Q: The target is 4a-hydroxytetrahydrobiopterin dehydratase from Leptospira.

Target sequence: MSSARKMDPEEIRKNLPDSWEVLPIDGVYRIRKNFPFSTYSEGIRFVNEIAREAERLDHHPDLKVGYGNVGLEVFTHSLKGLSNLDLELALFSEKAYKADVS

Starting minibinder: GRLSREEIYERLYEALQRRHRSFFGEPAEPDPEAVRRAFENLPALRDNVLVVFPFRRLDRPGPVDLYIMSARRLKELVADIEAQ

Predicted complex (target, then binder):
């Protein structure tokens, strides 16, 4: 099931590591995290994994691929805030990151 | 109101710049040709296509950053601009 259900920022914070930012921009809450990588290719592999999950969820984050890091930011536009899909994508990214750097 | 296409483009450019700065805190600009091309082609893009915006830092030379979003997200951003 891919339907988005709105979630409070505090509920989101409870379910994510402290490294995630949960913040409003122009009154709309988003979540974001920067993931460091030792090599460019490791970052690209992570991006591909995130892209596949985003397609599965039909829910897509913004990604910034830089100098050995990948930034991820997501929210649910239709709800003007955060949803279970944002949380699901964030938790997937944590799992994928741990697998990539271990 | 009624924004011209050029005014929508300019606000899109600024919105992308602001999103990058908000996330990384670095002064940078998106490639204006990439932004214009994406804006002009947007109606023909399927929602799940990824759109890539190269960003060049303004504070030092170096490789470009890539800012990536889905066409759906870009359409949402443009729609928010049009609704202003």

A: Every structure and outcome here reflects a computer prediction of the interface rather than a laboratory measurement.

Q: The first round is R73E/E76Q, in the binder's third helix. R73 forms a salt bridge with target D62 and rests on F75, while E76 touches target H77. What happens?

A: The pair is inferior to the start by the score, and no reliable complex is predicted. Glutamate may repel target D62, but the two mutations' effects cannot be separated.

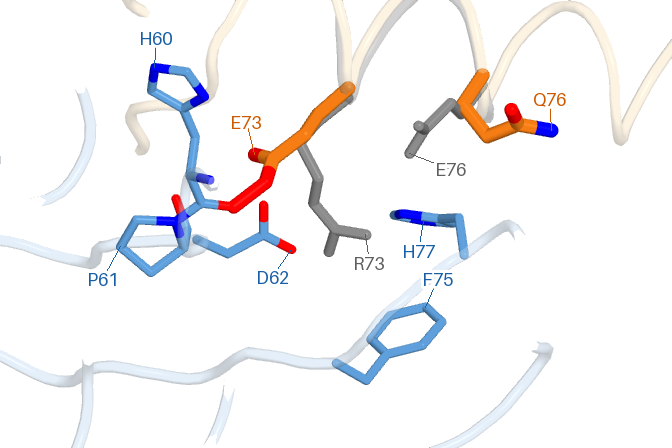
R73E/E76Q near target D62, F75 and H77, with old side chains gray, new ones orange and target residues blue. Throughout, dashed lines are the polar contacts of just the one model drawn; only those that persist from model to model count as bonds in the text.

Q: What about E76S alone, changing that neighbor of target H77?

A: The predicted effect is negative, and the binder's placement is uncertain. Serine may be too short to reach the histidine.

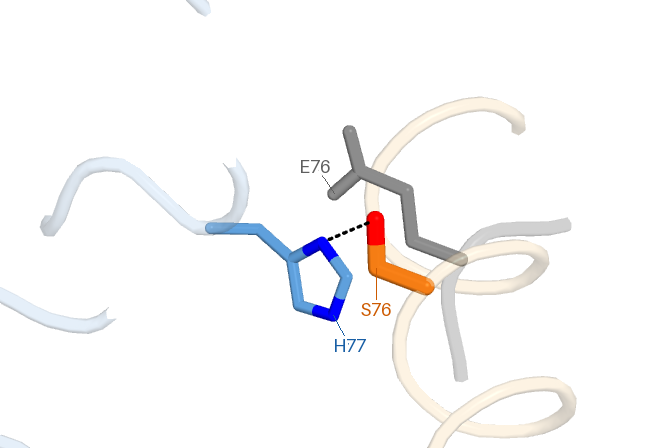
E76S beside target H77.

Q: In the binder's first helix, F23 lies against target R32, K64, G71 and L72. How does F23N fare?

A: It scores about level with the start, which remains the current lead. Asparagine hydrogen-bonds to target R32 and E73, perhaps compensating for the lost ring.

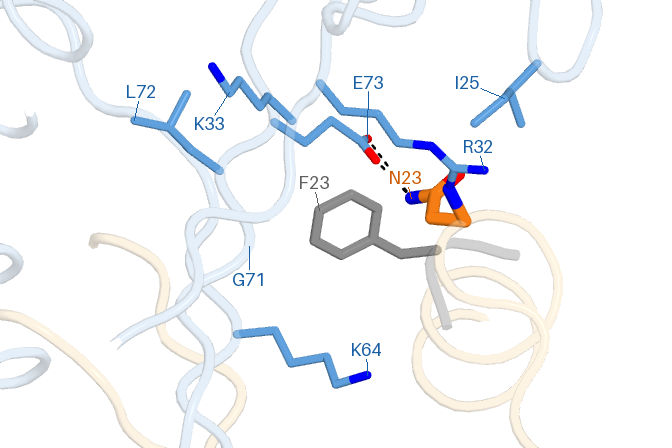
F23N near target R32, K64 and E73.

Q: And E76T, again opposite target H77?

A: It is inferior by the score, with no dependable binding arrangement. Like serine, threonine lacks glutamate's length and charge, and either could matter.

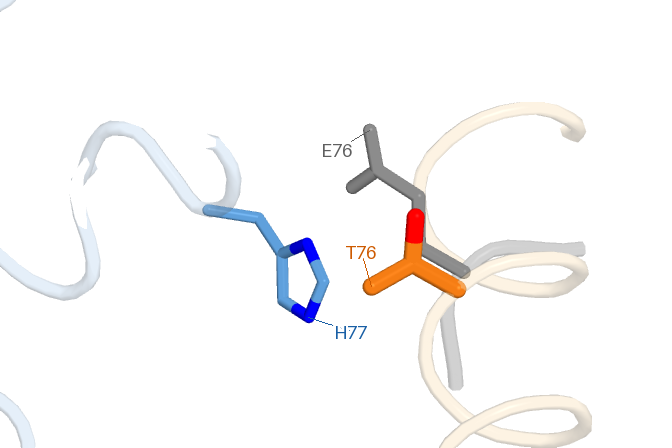
E76T beside target H77.

Q: M69, on the binder's third strand, touches target D62. What does M69R do?

A: The predicted effect is strongly positive, making this the current lead. Arginine keeps the contact and adds a salt bridge to D62, while binder Y67 gains contact with target K64. Both may help, though this doesn't establish that charge is required.

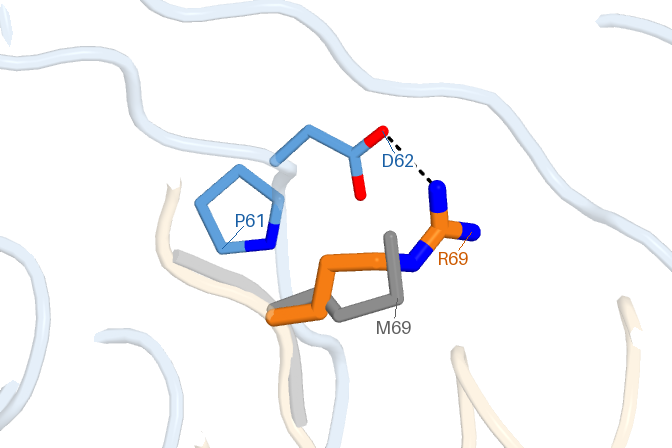
M69R near target P61 and D62.

Q: On that strand, binder Y67 hydrogen-bonds to target D62 and touches both it and K64. What about Y67I?

A: The score is essentially unchanged, so tyrosine stays. Isoleucine retains only the contact with target K64, suggesting the hydrogen bond is dispensable.

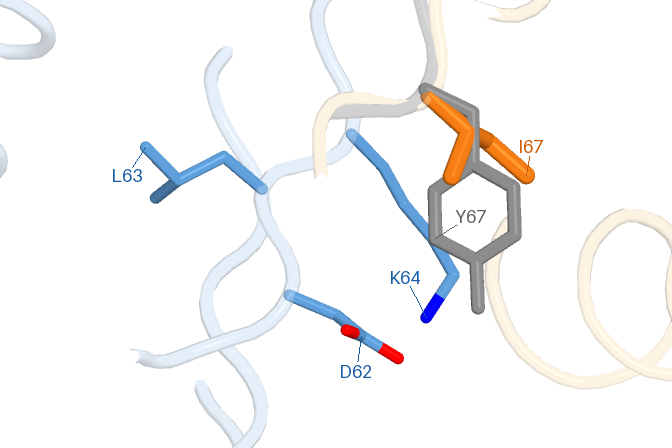
Y67I near target D62, L63 and K64.

Q: Binder R73 now rests against target H60 and F75 and hydrogen-bonds to their backbones. How does R73Q compare?

A: It is far inferior by the score, and the binder cannot be placed reliably. Shorter, neutral glutamine probably cannot reproduce arginine's interactions.

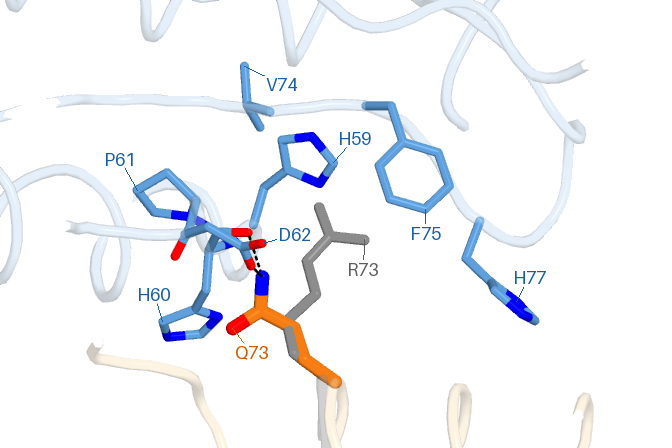
R73Q near target H60, D62 and F75.

Q: What if F23M replaces the ring lying on target R32, K64 and G71?

A: The predicted effect is negative. Methionine touches only target E73, and may offer neither a ring's broad surface nor asparagine's hydrogen bonds.

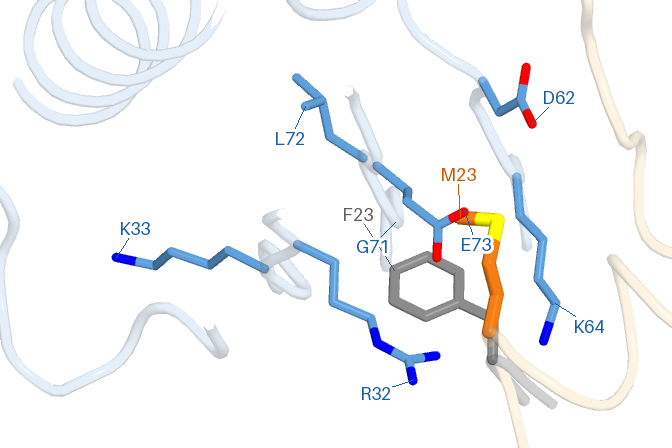
F23M near target R32, K64, G71 and E73.

Q: Next is F24Y/I68F. Binder F24 touches target K64, and binder I68 contacts target L63, pairing backbone to backbone. What is the result?

A: By the score it is far inferior, with no convincing complex. Added bulk could disturb the strand pairing, but either mutation might be responsible.

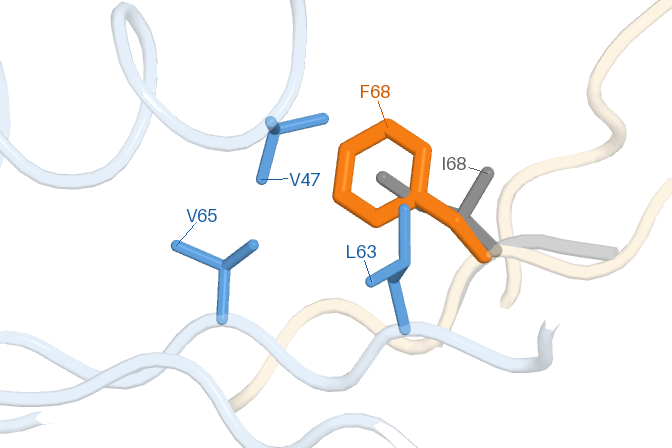
I68F near target V47, L63 and V65.

Q: S70, on the binder's third strand, sits against target H60. And S70L?

A: The predicted effect is strongly negative, leaving the binding geometry unsettled. There may be too little room for leucine.

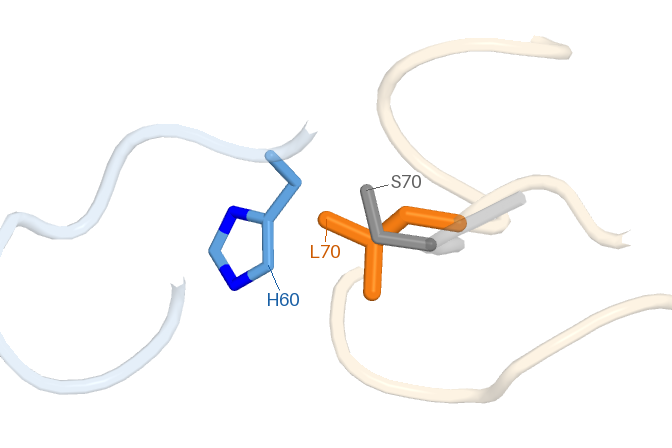
S70L beside target H60.

Q: Binder F23 meets target R32, K64 and G71, while D80, in the binder's third helix, hydrogen-bonds to target H77. How does F23I/D80V do?

A: This pair is far inferior by the score and gives no trustworthy placement. Losing the ring, the hydrogen bond or both could explain it.

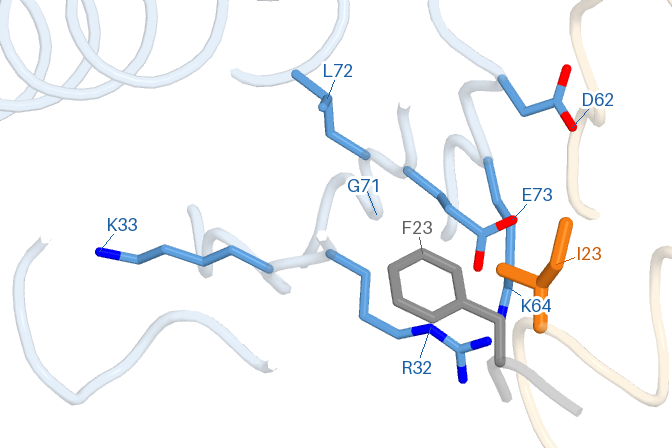
F23I near target R32, K64 and G71.

Q: What about F24S/Y67I? Both old side chains touch target K64, and the tyrosine also hydrogen-bonds to target D62.

A: The predicted effect is positive, and both mutations join R69 in the current lead. Binder S24 only grazes target K64, I67 stays against it, and binder F23 gains contact with target D62. Since Y67I alone is neutral on the same background, F24S appears to make the difference, at least alongside I67, perhaps by letting F23 settle.

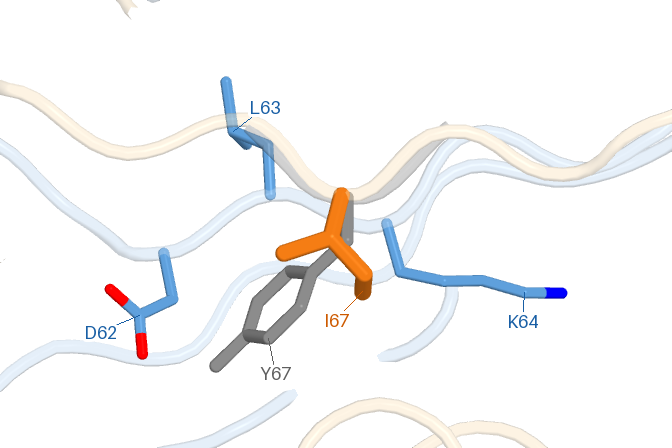
Y67I alongside target D62, L63 and K64.

Q: Binder R73 still hydrogen-bonds to the backbones of target H60 and F75. What follows from R73S?

A: It proves far inferior by the score. Serine hardly reaches target D62, and binder N48 loses its contacts with target E55, although binder H20 gains one with target K64. Arginine's reach probably helps position the whole binder.

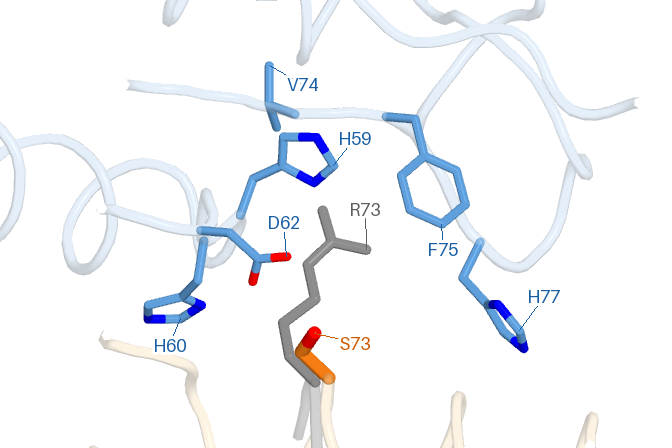
R73S near target H60, D62 and F75.

Q: And I68F by itself, where the binder's backbone hydrogen-bonds to target L63?

A: It has a large negative predicted effect, and no clear binding mode emerges. Phenylalanine has the same backbone groups, so its bulky ring probably obstructs the pairing.

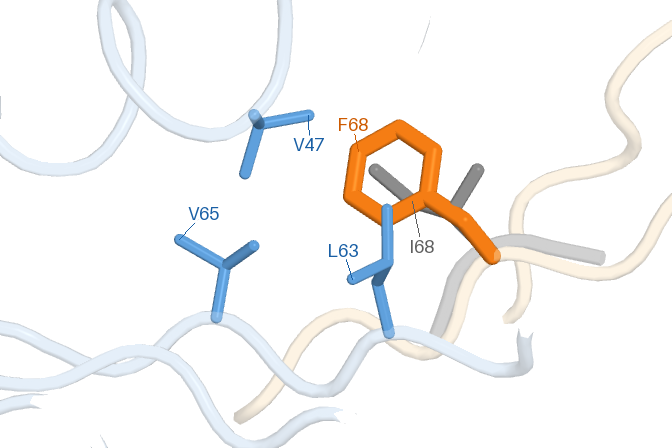
I68F facing target V47, L63 and V65.

Q: Binder R69 lies against target D62 and forms a salt bridge with it. How does R69L fare?

A: It is far superior by the score and becomes the current lead. Leucine still touches target D62, while binder R73 trades its hydrogen bonds to the target backbone for a salt bridge with that aspartate. Binder L66 also gains packing against target V65. Leucine may fit snugly while leaving the charge pairing to R73.

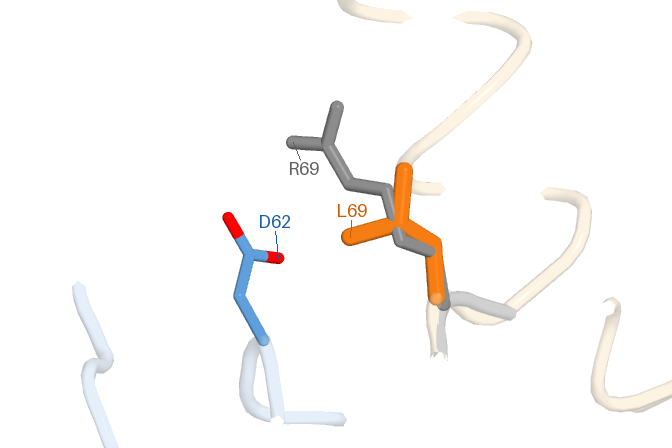
R69L beside target D62.

Q: Binder F23 now spans target R32, D62 to K64, and G71 to E73, and binder E76 touches target H77. What about F23L/E76F?

A: The predicted effect is strongly negative. Binder L23 loses target D62, L63 and L72, while F76 still meets target H77. Binder L66 loses its packing on target V65, though S22 gains a hydrogen bond to target E73. Reduced coverage at 23 may contribute, but neither mutation is isolated.

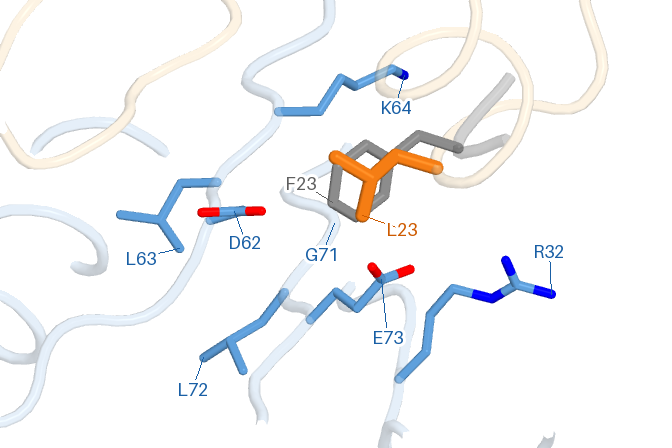
F23L near target R32, D62, K64 and L72.

Q: The binder's loop residue N48 hydrogen-bonds to target E55, and its R72 forms a salt bridge with target D58. What does N48Y/R72E do?

A: The score marks it as inferior. Tyrosine merely brushes target H60, and glutamate finds no stable partner. Either loss could matter, as could repulsion from target D58.

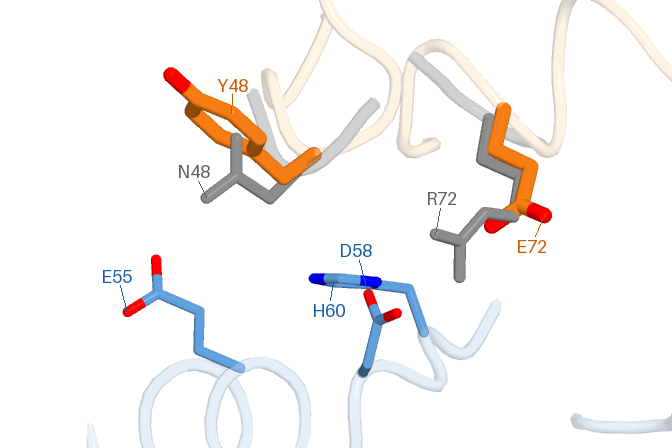
N48Y/R72E near target E55, D58 and H60.

Q: What if L69V changes the leucine against target D62?

A: The predicted effect is negative. Valine touches the same residue, so the contacts don't explain it, though its shorter reach might.

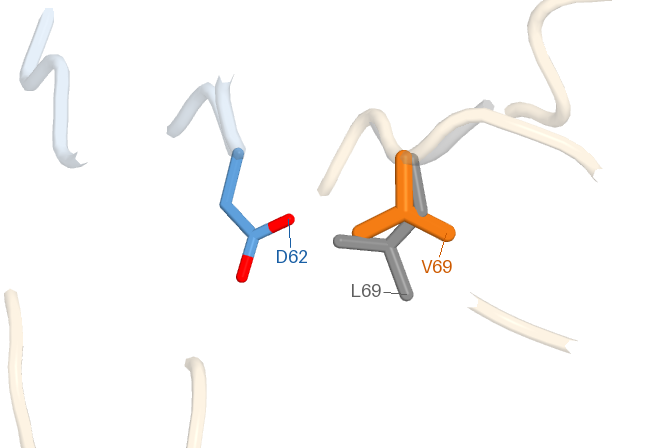
L69V beside target D62.

Q: How about F23W, where phenylalanine covers the patch around target R32, K64 and G71?

A: The predicted effect is about neutral, so the current lead stands. Tryptophan picks up target K33 and N34 but gives up D62, L63 and E73, and these shifts may offset each other.

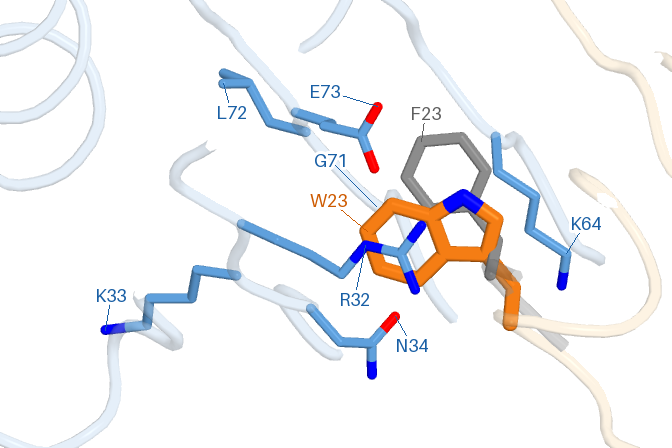
F23W near target R32, K33, N34 and K64.

Q: Which design ranks highest overall?

A: The one carrying F24->S/Y67->I/M69->L, which is far superior to the start by the score and has a confidently predicted interface.

Its sequence: GRLSREEIYERLYEALQRRHRSFSGEPAEPDPEAVRRAFENLPALRDNVLVVFPFRRLDRPGPVDLIILSARRLKELVADIEAQ

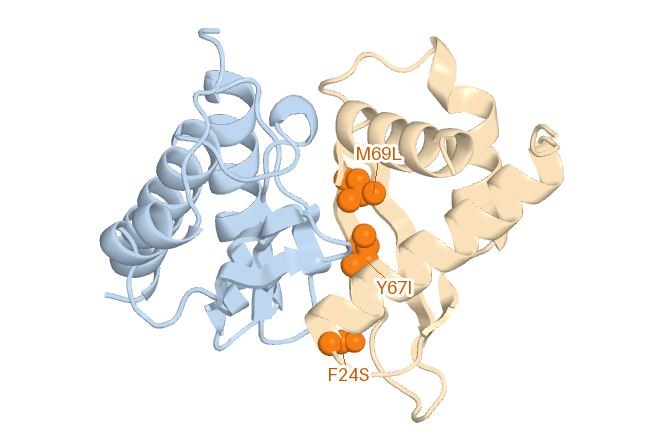
The whole final complex, with the target pale blue, the binder pale orange and side chains that differ from the start as orange spheres.

Q: What does this target want from a binder?

A: The predictions favor a binder strand whose L66 and I68 pair with the backbones of target V65 and L63. Along it, they favor leucine at 69 against target D62 and a small serine at 70 beside target H60. Binder D65 and I67 meet target K64, and serine suits binder position 24 in combination with I67.

Binder position 23 does well with an aromatic ring near target R32 and K64, although hydrogen-bonding asparagine is tolerated in the starting design. In the third helix, the preferred design has R72 for target D58, R73 for target D62 and F75, and acidic E76 and D80 beside target H77.

The predictions argue against replacing binder R73, shortening E76, adding bulk at 68 or 70, and using methionine at 23 or valine in place of leucine at 69.